# A helical minibinder against a tail assembly chaperone

The starting design is a 79-residue minibinder with three helices, all of which touch its target, a tail assembly chaperone.

Target sequence: MTAAAQNDIIAQARRRYLAANPLRINSAPTVDIASGKPGEPFRIPNIGDMQIIGCKLGMEYLAICHDDDAVQEWINTAMAIMKDPGLLGILFANVFRGVNVVIGNMIEGAGARTRMQQLAAEAWSRDFSEPFPSEDDDTADYAPETEPW

Starting design: MTYQERIKKILSEMTKAQLKVYLEIVQDLKTFLIARIQGAELSGGNYPLSDKQLRELQNAIADKAWIIRKIKKKLREMS

Binder helix 2 runs along a largely hydrophobic surface that includes target Tyr61, Ile75, Phe92, Ile103 and Met106. Helix 1 lies against the target helix bearing Arg115 and Glu122. Helix 3 follows the target loop containing Phe128 and Phe132 toward an acidic tail.

All structures and outcomes here are predictions about the interface, and none has been tested by experiment. Each round makes one or more substitutions in the incumbent, the best design so far, and compares the variant with it.

## Helix 1, its adjoining loop and the middle of helix 2

Round 1 makes M14R, in the loop after helix 1, and predicted binding is weaker. Binder Met14 rests against target Arg115, so an arginine here may bring like charges together. The variant cannot be placed on the target with confidence, which leaves that explanation tentative.

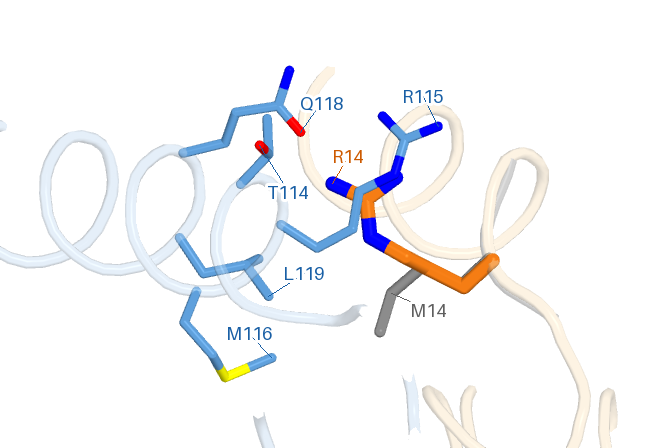
M14R, with the variant laid onto the earlier pose, shows the old side chain in gray, the new one in orange and target residues including Arg115 and Leu119 in blue. Only one of the repeated predictions is pictured each time, with dashes for its possible hydrogen bonds; the text counts only contacts that most of the models share.

In round 2, Q27K on helix 2 leaves the ranking about the same. Binder Gln27 touches target Cys65 and has a backbone hydrogen bond to Tyr61, whereas the lysine only grazes target Trp149. Nearby, binder Asp28 and Thr31 also lose contacts. Helix 3 may compensate, since its Lys72 reaches target Trp149 and its Lys73 pairs with target Asp141. The incumbent stays.

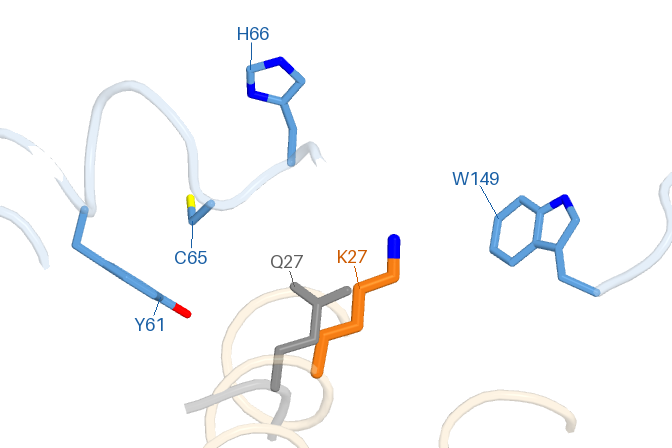
Q27K is shown with target Tyr61, Cys65, His66 and Trp149.

Round 3 tries Q4F on helix 1, with no real change in predicted binding. The phenylalanine keeps the glutamine's contact with target Phe132 and extends to Pro133, while binder Ala35 picks up target Ile75. Added contacts do not necessarily improve a design, and Gln4 remains in the binder.

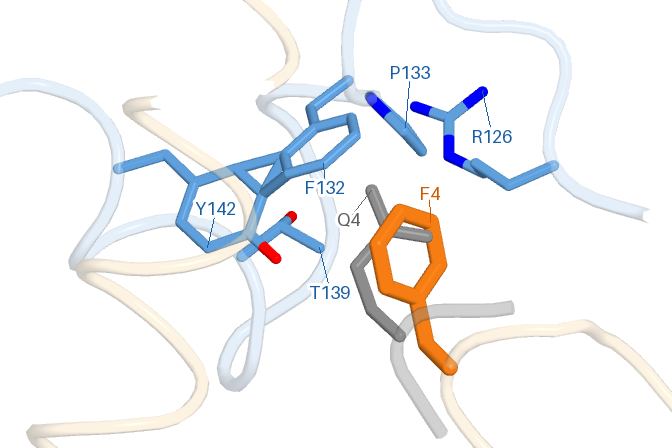
Q4F appears beside target residues including Arg126, Phe132 and Pro133.

K30H, on helix 2, ranks worse in round 4. Binder Lys30 only brushes target Asp68, and the histidine variant has no reliable modelled placement. Histidine is mostly uncharged at neutral pH and might forfeit some attraction to the aspartate, but so faint a contact does not explain the loss well.

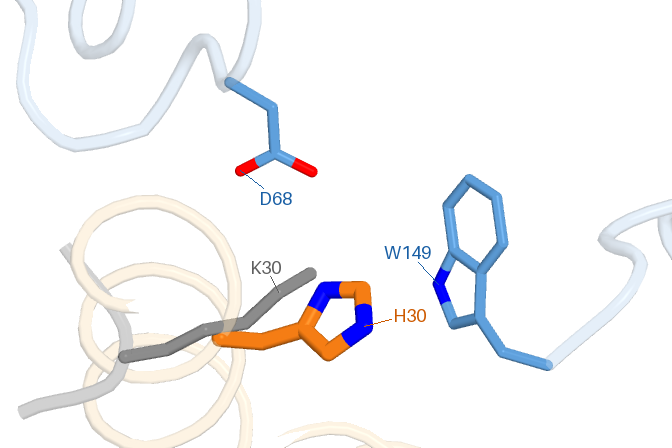
K30H is drawn with target Asp68 and Trp149.

## The Cys65 patch and the target's tail

Round 5 introduces E24V on helix 2 and gives a large predicted gain. Binder Glu24 lies against target Met106, while the valine settles against target Cys65. The likely benefit is that a compact hydrocarbon replaces a charged group among nonpolar neighbours, where shedding water is costly for a carboxylate. Binder Asp28 loses its side-chain hydrogen bond to target Tyr61, which the design evidently tolerates. The E24V variant becomes the incumbent.

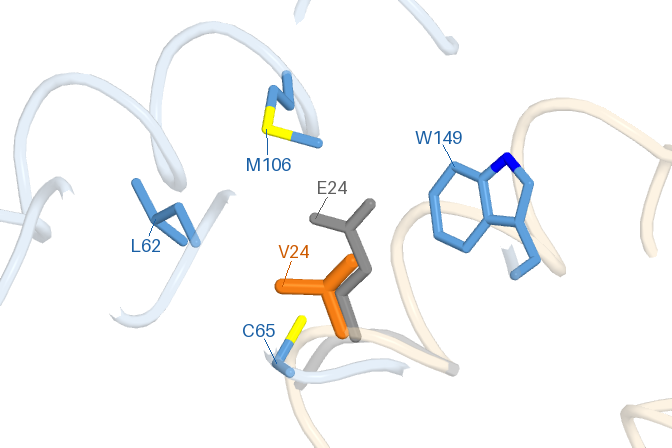
E24V is shown among target Leu62, Cys65, Met106 and Trp149.

With W66V on helix 3, round 6 makes predicted binding far weaker. Binder Trp66 both leans on target Phe132 and hydrogen-bonds to Asp138. Valine still touches the phenylalanine, but it has much less surface and no side-chain donor. Binder Lys70 also shifts its salt bridge from target Asp138 to Asp136. Tryptophan, with its broad ring and polar NH, seems well suited to this meeting of aromatic and acidic residues, and it is retained.

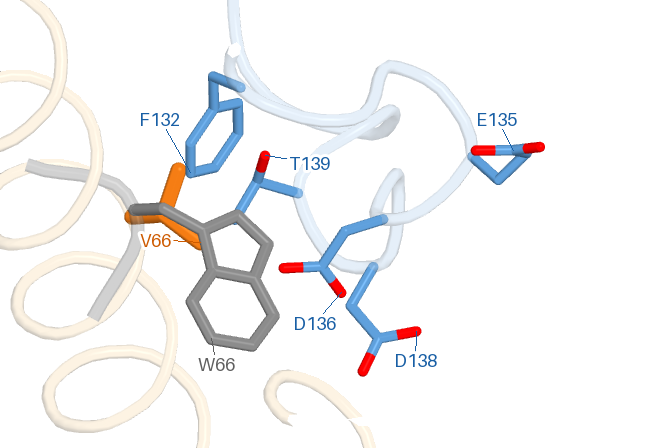
W66V appears with target Phe132, Glu135, Asp136, Asp138 and Thr139.

Round 7 combines K20L+Q27R on helix 2, and the variant ranks far better. Binder Lys20 has no lasting target contact, whereas leucine lies against target Trp149, the last residue of the tail. Binder Arg27 keeps the glutamine's contacts with target Tyr61 and Cys65, adds His66, and hydrogen-bonds to the backbone of Trp149. On helix 3, Arg69 now meets target Asp141 and Tyr142, although Lys70 loses its salt bridge to target Asp138.

Together the substitutions may help hold the tail against the binder. Neither is tested alone, so the credit belongs to the pair, and both are carried forward.

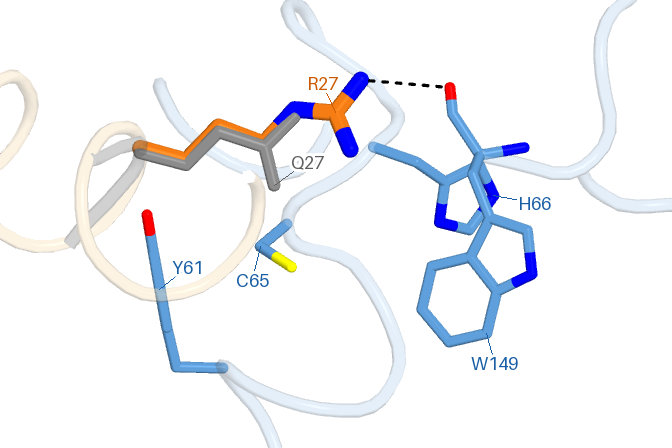
Q27R is drawn with target Tyr61, Cys65, His66 and Trp149.

## Along helix 2 and around target Glu122

L42I, near the end of helix 2, ranks about level with the incumbent in round 8. Both side chains touch target Met79, and isoleucine also reaches Pro85. Elsewhere, binder Trp66 adds a contact with target Glu135. The site appears to accept either of these equally sized hydrophobic residues, and the binder keeps Leu42.

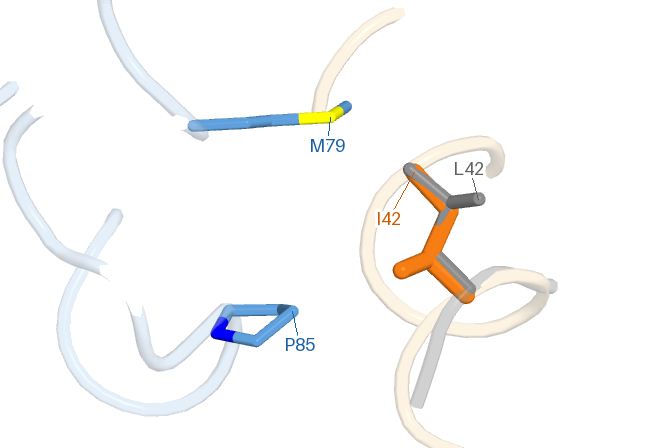
L42I is shown beside target Met79 and Pro85.

Round 9 places R6P in helix 1, for a predicted loss. Binder Arg6 forms a salt bridge with target Glu122. Proline still touches the glutamate but cannot pair with its charge, and its lack of a backbone NH may also unsettle the helix. Farther away, binder Arg69 loses target Asp141, and binder Lys70 trades that aspartate for Asp138. The substitution is dropped.

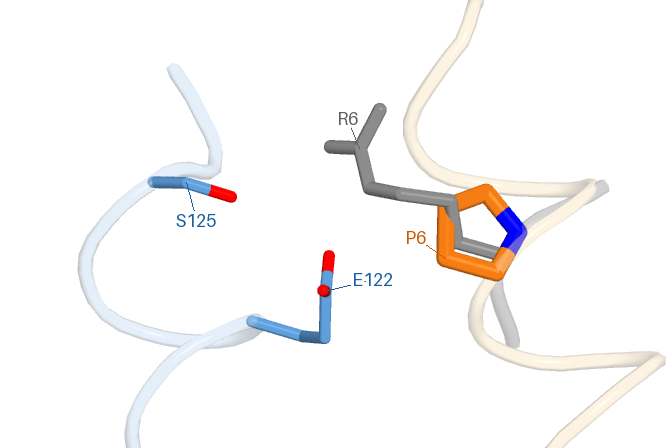
R6P appears with target Glu122 and Ser125.

In round 10, V24S on helix 2 ranks far worse. Binder Val24 sits against target Cys65, while serine makes only glancing contact with target Met106. Binder Arg27 also comes away from Cys65, and binder Arg69 from target Asp141. A few contacts appear elsewhere, including the restored hydrogen bond from binder Asp28 to target Tyr61, but they do not make up the difference.

Valine now outranks both a larger charged residue and a smaller polar one. This suggests that the position needs nonpolar bulk, and that simply removing the charge is not enough. Val24 stays in the binder.

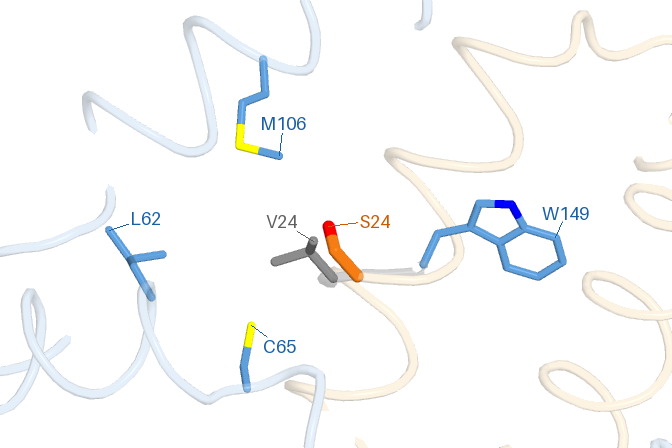
V24S is drawn among target Leu62, Cys65, Met106 and Trp149.

Round 11 pairs R6H+K8R on helix 1, and predicted binding weakens. Binder His6 still touches target Glu122, but a hydrogen bond replaces the salt bridge. At binder position 8, lysine pairs with target Glu135 and Asp136, and arginine with Glu135 and Asp138. Binder Lys70 gains a bridge to target Asp138, while binder Arg69 loses target Tyr142.

Both variants at position 6 give up the Glu122 salt bridge and rank worse, which points to a role for that charge pair. K8R could also contribute here, and neither substitution is kept.

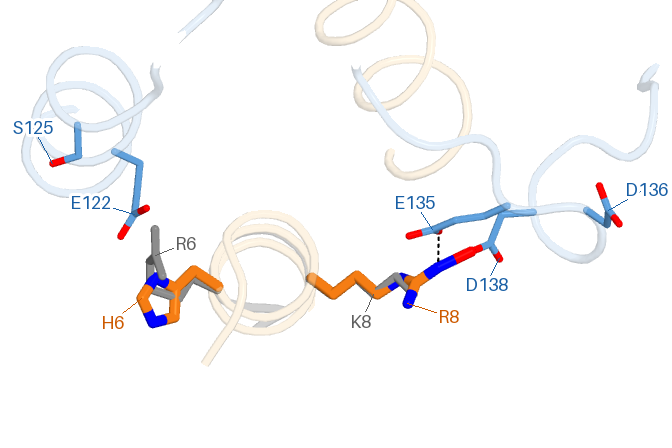
R6H+K8R is shown with target Glu122, Ser125, Glu135, Asp136 and Asp138.

D28L, in the middle of helix 2, brings a predicted gain in round 12. Aspartate and leucine both lie against target Tyr61 and make a backbone hydrogen bond to it, and binder Arg27 loses its bond to the backbone of target Trp149. The contacts alone therefore do not explain the gain. A plausible reason is the setting: with target Phe96, Val99 and Ile103 nearby, leucine should be easier to bury than a carboxylate. D28L joins the incumbent.

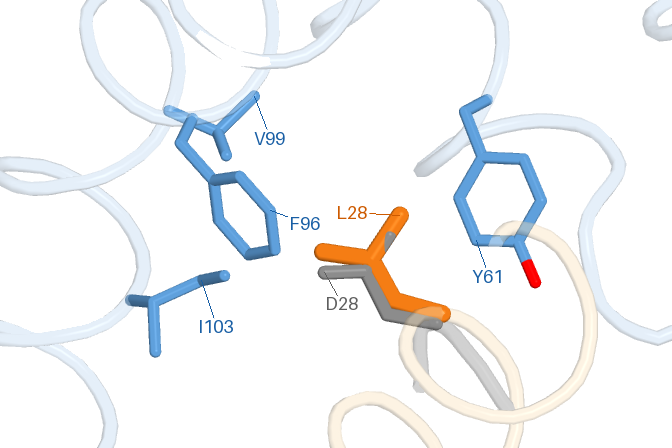
D28L appears with target Tyr61, Phe96, Val99 and Ile103.

## Around target Arg115, Phe92 and Phe132

Round 13 tests E13W at the end of helix 1, and the ranking hardly moves. Binder Glu13 lies along target Arg115, making a salt bridge and a backbone hydrogen bond. Tryptophan stays in contact but makes neither polar interaction. An aromatic ring against arginine may be a fair exchange, or this salt bridge may contribute little. The incumbent is unchanged.

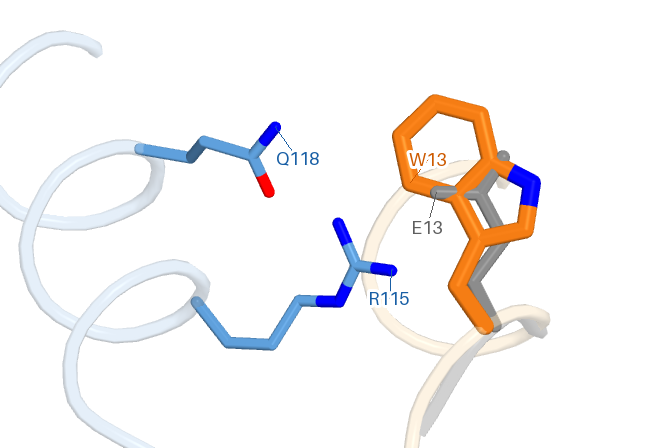
E13W is drawn beside target Arg115 and Gln118.

In round 14, V21I+Y22G on helix 2 leaves predicted binding about where it was. Binder Ile21 touches target Met106 and Ile107, just as valine does. Glycine gives up the contacts of binder Tyr22 with target Met116 and Leu119, and binder Glu13 loses its backbone hydrogen bond to target Arg115.

Replacing a large ring with glycine inside a helix would usually be costly, and the contacts do not show why it is tolerated. The larger isoleucine might offset a loss, but the effects cannot be separated. The pair is set aside.

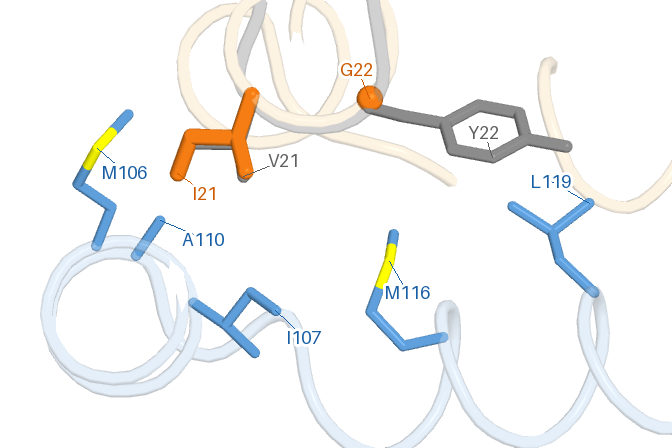
V21I+Y22G is shown with target Met106, Ile107, Ala110, Met116 and Leu119.

Round 15 makes F32Y+A62M, on helices 2 and 3, and ranks about the same as the incumbent. At binder position 32, the ring stays on target Phe92 and exchanges Val95 for Phe96. Binder Met62 meets target Phe132, as alanine does. Binder Ile34 replaces Ala35 against target Ile75, binder Gln38 gains target Met79, and binder Tyr47 loses target Pro85. The packing seems to rearrange without net benefit, and neither substitution is adopted.

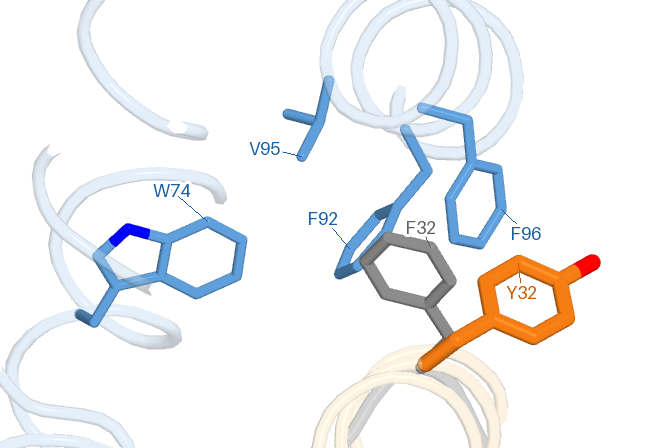
F32Y appears among target Trp74, Phe92, Val95 and Phe96.

A62I, on helix 3, produces neither a predicted gain nor a loss in round 16. Isoleucine keeps the alanine's contact with target Phe132. Binder Ile34 picks up target Ile75, while binder Asn59 loses target Pro131. Alanine, methionine and isoleucine all reach the same ring, so extra bulk appears to offer little here. The binder keeps Ala62.

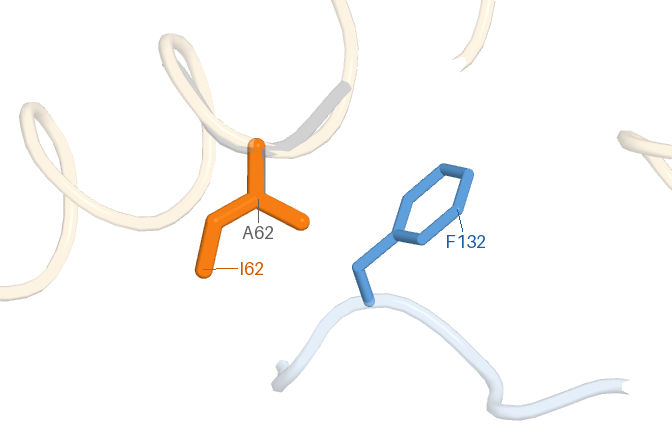
A62I is drawn beside target Phe132.

## The whole interface

The best design of the series carries K20L+E24V+Q27R+D28L. It ranks far better than the start, and its interface is predicted with confidence.

Final design: MTYQERIKKILSEMTKAQLLVYLVIVRLLKTFLIARIQGAELSGGNYPLSDKQLRELQNAIADKAWIIRKIKKKLREMS

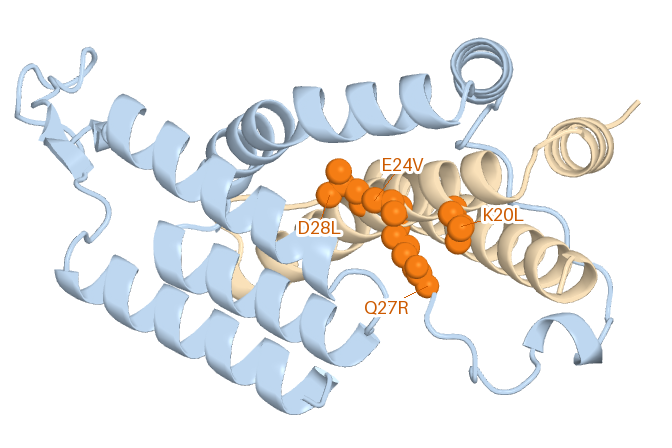
The whole final complex is shown with the target in pale blue, the binder in pale orange and the side chains that differ from the start as orange spheres.

Against this target, the predictions favor a largely nonpolar face on helix 2. The clearest preferences are a compact hydrophobic residue such as valine at binder position 24, against target Cys65, and leucine over aspartate at 28, against target Tyr61. Binder Leu20 and Arg27 are favored as a pair, with leucine on target Trp149 and arginine along target Cys65 and His66. Binder Ile25, Thr31 and Ala35 also line this face, though they are never varied.

On the flanking helices, the predictions favor tryptophan at binder position 66, beside target Phe132, and a positive charge at 6, opposite target Glu122. Basic residues on helix 3 complement the acidic tail in the model, but their individual value is untested. Binder positions 4, 13, 21, 22, 32, 42 and 62 accept the substitutions tried, some only tested in pairs, without a predicted gain.

The predictions argue against charged or small polar residues at binder position 24, an acid at 28, a small side chain at 66, and replacements at 6 that give up the salt bridge. They also disfavor arginine in place of binder Met14 and histidine in place of binder Lys30, although the structural reasons there are uncertain.